Designing an antibody Fv against Cse2/CasB

The target is the type I-E CRISPR-associated protein Cse2/CasB: MSGGTYLSFMRDADVRQVLLGWWGDLEINRADRATLRRCRSAGEVALHPAYHRLRRALRGSNSVNSEALAVVAGLLAHVRVDNPGLEFPAQMARPKGEGRGAAVSGLRFRRLLRIEQREDLLGPIIRVVALLGGKANVASLADSVYWWNENTRKRWALAYYENAPEEK

The starting Fv, numbered sequentially along each chain, is: VH: QVQLVQSGAEVKKPGSSVKVSCKASGYNFTLFIINWVRQAPGQGLEWMGEIDPQDGTTYYNEKFKAKATITADKSTSTAYMELSSLRSEDTAVYYCARRPLFFRKLMDYWGQGTTVTVSS VL: DIQMTQSPSSLSASVGDRVTITCRASQDISKGLNWYQQKPGKAPKLLIYYASILQSGVPSRFSGSGSGTDFTFTISSLQPEDIATYFCQQSYSKPWTFGGGTKVEIK

Here is the predicted structure of the unmutated complex.
């Protein structure tokens, strides 16, 4: 049963399909993607028609946090390939090659967890997506950023350290 | 599971009207567009129009704009299409079909169809 | 309106044969092209969208390719359950228009 009180990209398959459709259309609407990739803040994202198409598409199912969604939209413009096999924090922990440490170092990961304001995630997460080669679990990233709070940070820590090689 | 269940077959006289229903289940009705497609006997498929159930916004194929009225009821997750001033050439199977809001994928789930027969 | 010209209108092939159907758009539609299967007395079923992406649950013997104006649908090894009429549909601009269909039969 979809249409509950909380928007969830991970739990609500219909909401996830809307998000993935919007994100996938950025391959067709490359000018929209380019514009979103140049945005340096949620405020800049909120000025663009592509963001508002997503916001309108989601408003009928749940109350939508516009600022959270703007950060999500700006970040997703940097994801080129959906990689749904692992949650986003687990993807950060996986080694890029044999015998190597986590794709995102423990130091960088701990710095991410100290970020309290969602808006401040934009820069650091863009860099993480680049470190992952533009591949990310779109729904997991979106859900985590949309609900960026202490509980999300705790779940990220659990997922990261369950999947990371030992640090020196 | 996504399911679209349409109302039963109708036999109508010329000049009358008919209202076909399409009840959606297994997904959030307001997040997807409902389309109507017709198929006359032995013929191909023709797109008639669509409705966004979120706010009732419609878009009609100009060929059918004077013939069809498409509506939706969010509270019952049901879309409707009313055909007016029926003529024998309106005899067809009428399908409802769901599509995502974004155009990359069109009609991913279809109703079973409703046969409308217009005879004197 | 974008016209979709589908060929052939019908074909007969043996089980195991490779079947190819083409669809031509009257203008450039990029990869905005879907393929549907319709069995007698049944609603159409989406097989392929965005020219080449298989819908969930569709067997891998079905494939699509093309971009611009010329598109191809292929069944790599025809099975008895594939007897149906196949339609292309452009998803580039409204009104959404369909090809005339290709009826596939077993010899």
């Amino acid at each position: 049963m979809s249409g509950g009180t909380y928007l969830s990209f991970m739990r609500d398959a219909d909401v996830r399909q809307v998000l993935l459709g919007w994100w996938g259309d950025l391959e067709i609407n490359r000018a929209d993607r380019a514009t979103l990739r140049r945005c340096r803040s949620a405020g800049e994202v909120a000025l663009h028609p592509a963001y508002h198409r997503l916001r309108r598409a989601l408003r009928g199912s749940n109350s939508v946090n516009s600022e959270a969604l703007a950060v999500v939209a700006g970040l997703l413009a940097h994801v080129r390939v959906d990689n749904p096999g692992l949650e986003f924090p687990a993807q950060m922990a996986r080694p890029k090659g044999e015998g190597r440490g986590a794709a995102v170092s423990g130091l960088r990961f701990r710095r991410l967890l100290r970020i309290e304001q969602r808006e401040d995630l934009l820069g650091p997460i863009i860099r993480v997506v680049a470190l992952l080669g533009g591949k990310a679990n779109v729904a997991s990233l979106a859900d985590s950023v949309y609900w960026w709070n202490e509980n999300t940070r705790k779940r990220w820590a659990l997922a990261y350290y369950e999947n990371a090689p030992e640090e020196k | 599971q996504v399911q679209l269940v349409q109302s039963g077959a109708e036999v109508k006289k010329p000049g009358s009207s008919v209202k076909v229903s399409c009840k959606a289940s297994g997904y959030n009705f307001t997040l997807f567009i409902i389309n109507w497609v017709r198929q006359a006997p032995g013929q191909g498929l023709e797109w008639m129009g669509e409705i966004d159930p979120q706010d009732g916004t419609t878009y009609y194929n100009e060929k059918f704009k004077a013939k069809a009225t498409i509506t939706a009821d969010k509270s019952t997750s049901t879309a409707y299409m009313e055909l007016s001033s029926l003529r024998s050439e309106d005899t067809a199977v009428y399908y409802c079909a769901r599509r995502p809001l974004f155009f990359r994928k069109l009609m991913d789930y279809w109703g079973q169809g409703t046969t409308v027969t217009v005879s004197s | 309106d974008i016209q979709m010209t589908q060929s052939p209108s019908s074909l007969s092939a043996s089980v195991g044969d490779r079947v190819t159907i083409t669809c031509r758009a009257s203008q450039d539609i990029s990869k905005g092209l879907n393929w549907y299967q319709q069995k007698p007395g049944k609603a159409p079923k989406l097989l392929i969208y965005y020219a080449s992406i298989l819908q969930s649950g569709v067997p891998s013997r079905f494939s699509g390719s093309g971009s611009g104006t010329d598109f191809t649908f292929t069944i790599s090894s025809l099975q008895p359950e594939d007897i149906a009429t196949y339609f292309c549909q452009q998803s580039y601009s409204k009104p959404w228009t369909f090809g005339g269909g290709t009826k596939v039969e077993i010899k």

All structures and binding effects here come from computation rather than measurement.

Does heavy N28Y/R104M improve recognition of the target over the starting design, our first parent sequence? No, predicted recognition worsens. In the parent, heavy N28 in CDR-H1 rests against target D14 and makes a backbone hydrogen bond to it, while heavy R104 in CDR-H3 meets target G24. The mutant has no reliable modelled pose, and neither substitution can be blamed alone.

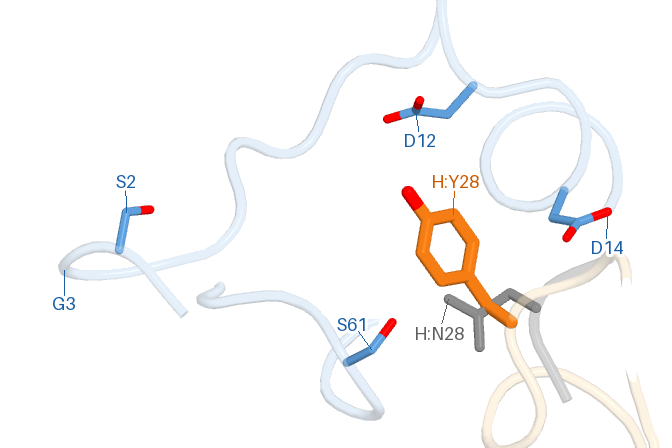
Heavy N28Y near target D14 and S61, with old side chains gray, new ones orange and target residues blue. These views use one predicted model apiece and draw its polar contacts as dashes; the text goes by what most predictions agree on, which may be fewer bonds.

How does the heavy F32L mutant bind compared with the parent sequence? It is predicted to bind more weakly. The ring of heavy F32 in CDR-H1 lies against target D14 and Q17. With leucine the binding mode becomes uncertain, perhaps because a smaller, branched side chain cannot supply that flat surface.

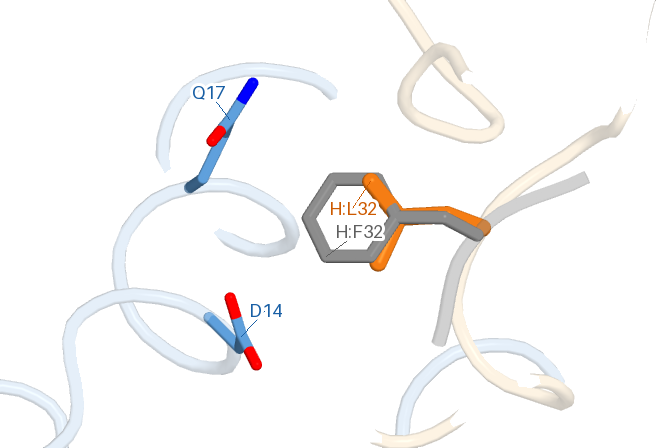
Heavy F32L beside target D14 and Q17.

Does heavy L101W/F102L cost us anything in binding? Yes, predicted binding drops. In CDR-H3, heavy L101 touches target A57, and heavy F102 nestles among target G21, W22, D25, R53 and A57. Moving the aromatic bulk one position along may spoil this fit, though the mutant cannot be placed firmly enough to tell.

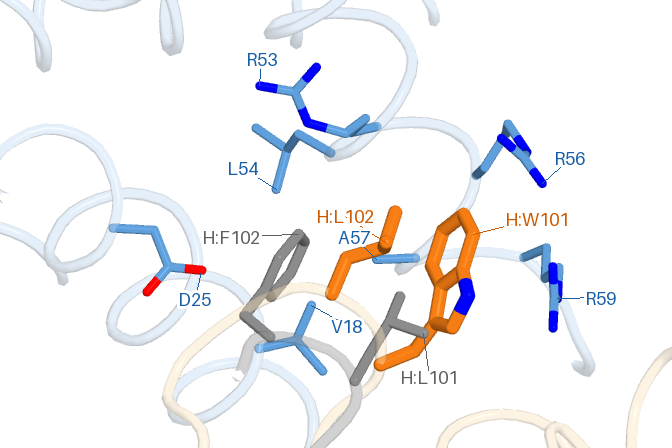
Heavy L101W/F102L near target V18, D25, R53 and A57.

Does the heavy F102W mutant outperform the parent sequence? No, it is predicted to underperform, and its pose is unresolved. Tryptophan keeps the aromatic character but is larger, so the space between target G21, W22 and A57 may suit a single ring best.

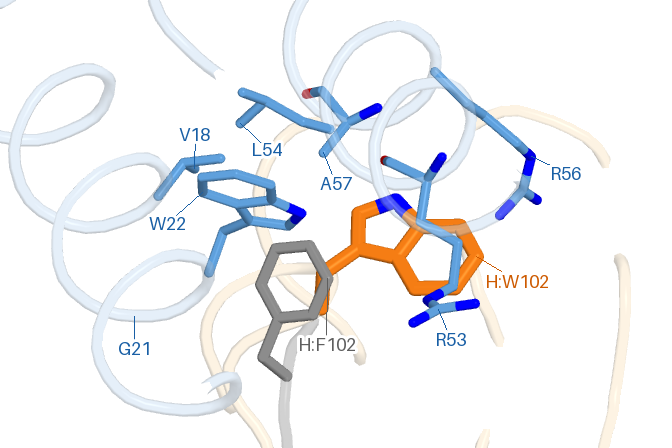
Heavy F102W among target G21, W22, R53 and A57.

Does light Y50L confer improved recognition? No, computed recognition worsens. Light Y50 in CDR-L2 leans on target I28, that chain's one clear contact. Leucine is hydrophobic too, yet gives no dependable pose, suggesting that the ring's reach or shape matters.

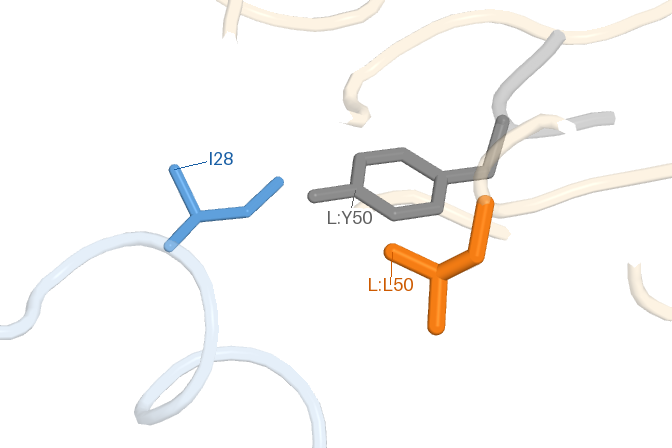
Light Y50L beside target I28.

How does heavy T30R/Q54R compare with the parent sequence? It is expected to bind more weakly. Heavy T30 only grazes target G60 and S61, but heavy Q54 in CDR-H2 hydrogen-bonds to target R59 and the backbone of target R56, and contacts G60. Two more arginines may be unwelcome near this positive patch, although no clear pose emerges to confirm that.

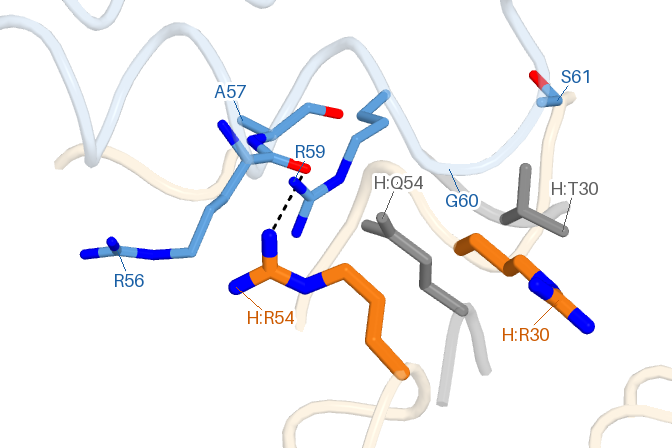
Heavy T30R/Q54R near target R56, R59, G60 and S61.

Does heavy F32Y/T57D cost us any binding? No, it gains predicted binding and becomes the parent sequence. Heavy Y32 keeps the ring against target D14 and Q17 and adds a hydrogen bond to D14, whose carboxylate suits a hydroxyl partner. Heavy T57 only brushed target R56, and the new aspartate makes no lasting contact.

Elsewhere, heavy T30 gains a hydrogen bond to target S61, heavy P100 meets target Q17, and heavy F103 replaces heavy R104 against target G24. Heavy D55 loses its salt bridge to target R56, and heavy F102 leaves target D25. Tyrosine is the more obvious explanation for the gain, but it is not tested alone.

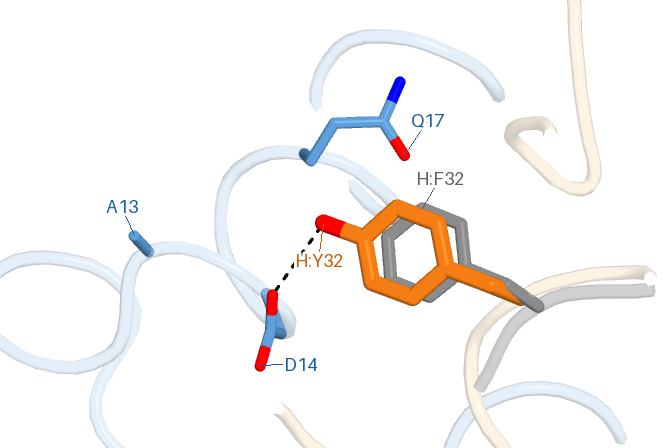
Heavy F32Y beside target D14 and Q17.

Does heavy L31I/P100Y outperform this new parent sequence? No, it is predicted to fall far short, with no trustworthy pose. Heavy L31 covers target D14, V15 and V18, and heavy P100 sits against target Q17. Altered branching could disturb the hydrophobic fit, or replacing proline with a bulky ring could reshape CDR-H3.

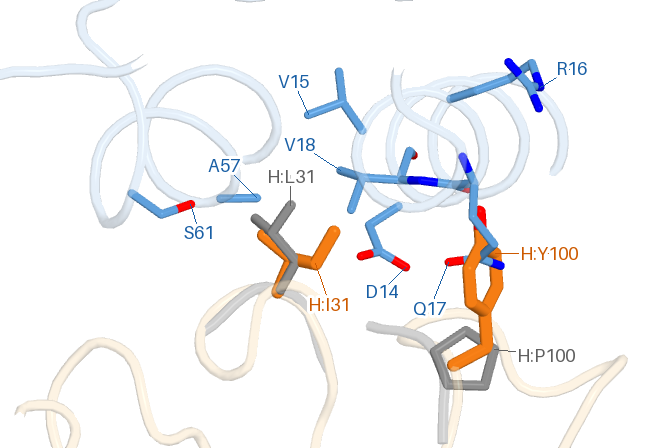
Heavy L31I/P100Y laid onto the earlier design's pose, near target D14, V15, Q17 and V18.

Does heavy L101I improve recognition? No, predicted recognition worsens sharply. In this parent, heavy L101 contacts the nonpolar target residues V18 and A57. Isoleucine is the same size but branches nearer the backbone, and the lack of a settled pose suggests that shape matters here beyond hydrophobicity.

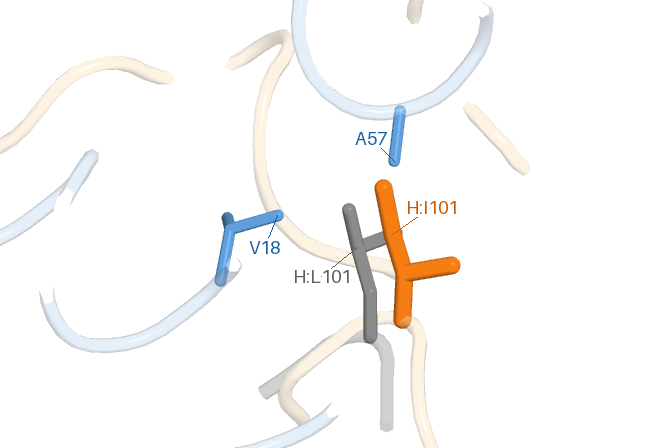
Heavy L101I beside target V18 and A57.

How does the heavy Y27G/K105Y mutant bind relative to the parent sequence? Much more weakly, by prediction, and in no well-defined orientation. Heavy Y27 merely skims target D14, as heavy K105 does target D25, so direct contacts explain little. Glycine may loosen CDR-H1, or the positive charge near D25 may be missed.

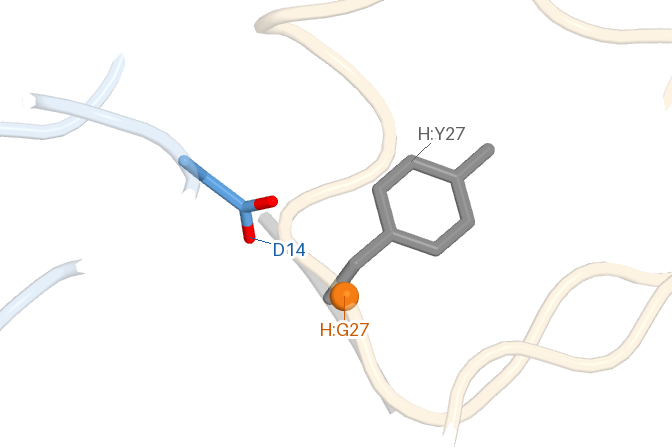
Heavy Y27G near target D14.

Does heavy Q54S/F103H cost us anything? Yes, a great deal of predicted binding is lost. Heavy Q54 now hydrogen-bonds to the backbone of target R56 and A57. Heavy F103 lies across target G21, G24, D25 and I28, with a backbone hydrogen bond to D25. Serine may be too short, or histidine too polar for a helix face that glycines leave open to a flat ring; the uncertain pose cannot say which.

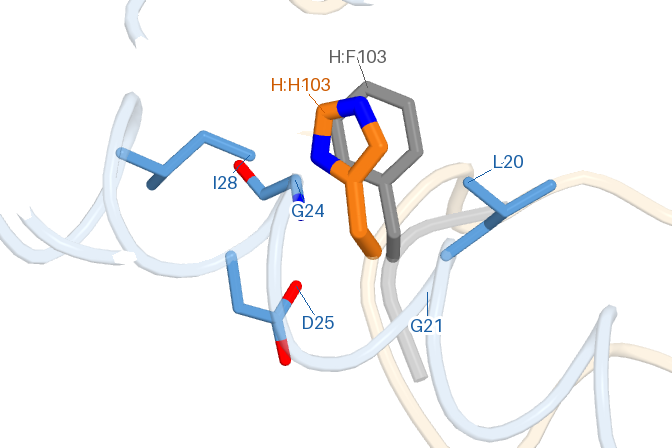
Heavy F103H near target G21, G24, D25 and I28.

Does heavy Q54P outperform the parent sequence? No, it underperforms badly in the prediction and has no convincing pose. Proline lacks the amide that can donate hydrogen bonds to the target backbone at R56 and A57, and it may also distort CDR-H2.

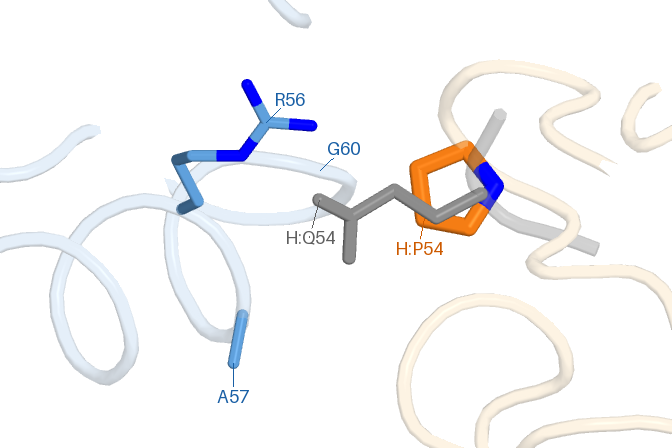
Heavy Q54P beside target R56, A57 and G60.

Does heavy D52K confer improved recognition? Yes, predicted recognition improves, and this mutant becomes the parent sequence. Neither aspartate nor lysine at this CDR-H2 position holds a contact with the target, while the heavy T30 bond to target S61 and the heavy P100 contact with target Q17 disappear. The contacts do not explain the gain.

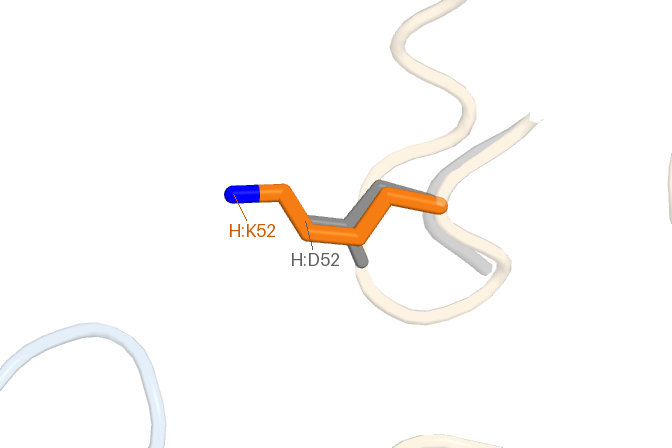
Heavy D52K, with no target residue close enough to draw.

How does heavy Y32N bind compared with the parent sequence? It is predicted to bind far more weakly, with no secure pose. Heavy Y32 both rests on target D14 and hydrogen-bonds to it. Asparagine can also donate a hydrogen bond, but it is short and, like leucine earlier, has no ring, so this site appears to need an aromatic.

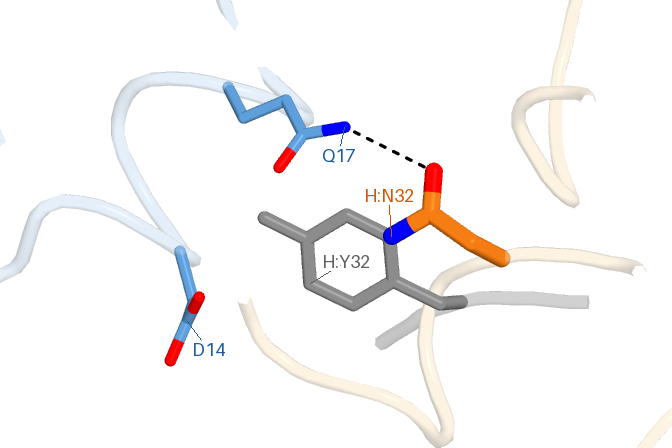
Heavy Y32N beside target D14 and Q17.

Does heavy R104P cost us any binding? No, it brings a large predicted gain and is carried into the parent sequence. Neither the arginine nor the proline keeps steady contact with the target. However, heavy T30 regains its bond to target S61, heavy Q54 bonds again to the backbone of target R56, and heavy P100 returns to target Q17. Proline may stiffen CDR-H3 in a favorable shape, a restraint the earlier methionine would not offer.

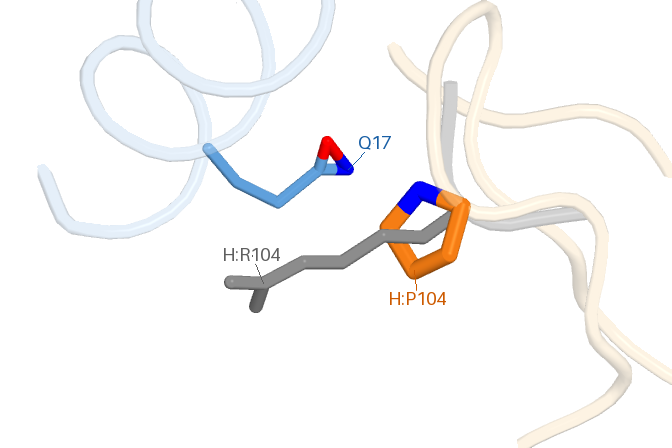
Heavy R104P with target Q17.

Does heavy D55N outperform the parent sequence? No, they are predicted to perform about alike, so the parent stays. Heavy D55 has already lost its salt bridge to target R56, and asparagine finds no stable partner either, which may be why the charge matters little. Heavy T30 loses its bond to target S61 and heavy Q54 its packing against target A57, without evident cost.

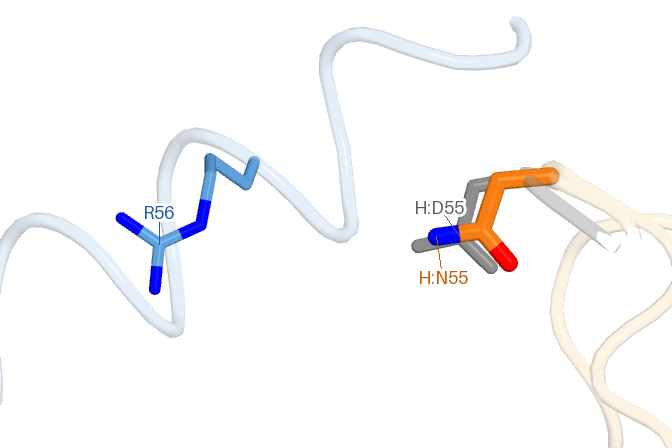
Heavy D55N near target R56.

The best design carries heavy F32Y/D52K/T57D/R104P, has a confidently modelled interface and is predicted to bind far better than the start: VH: QVQLVQSGAEVKKPGSSVKVSCKASGYNFTLYIINWVRQAPGQGLEWMGEIKPQDGDTYYNEKFKAKATITADKSTSTAYMELSSLRSEDTAVYYCARRPLFFPKLMDYWGQGTTVTVSS VL: DIQMTQSPSSLSASVGDRVTITCRASQDISKGLNWYQQKPGKAPKLLIYYASILQSGVPSRFSGSGSGTDFTFTISSLQPEDIATYFCQQSYSKPWTFGGGTKVEIK

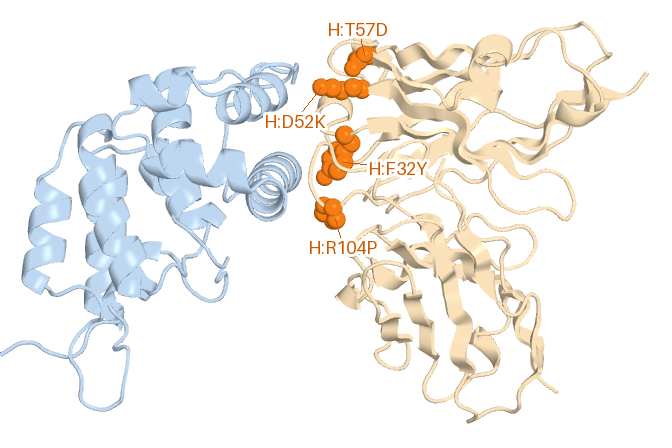
The final complex, with the target pale blue, the binder pale orange and side chains that differ from the start as orange spheres.

Against this largely helical site, the predictions favor closely fitted hydrophobic side chains in CDR-H3: leucine at heavy 101 against target A57, phenylalanine at heavy 102 among target V18, G21, W22, R53 and A57, and phenylalanine at heavy 103 across target G21, G24 and I28. In CDR-H1, they favor leucine at heavy 31 over target V15 and V18, and tyrosine at heavy 32, offering a ring and a hydroxyl to target D14.

Polar contacts complete the modelled interface: heavy N28 with target D14 and S61, heavy T30 with S61, heavy Q54 with the backbone of target R56 and A57, and heavy K105 in a salt bridge with target D25. Proline at heavy 104 and lysine at heavy 52 are favored too, apparently for indirect reasons.

The predictions disfavor losing the ring at heavy 32 or light 50, enlarging it at heavy 102, changing the branching at heavy 101, and putting proline at heavy 54. The preferences at heavy 31 and 103 are less certain, since they rest on paired substitutions.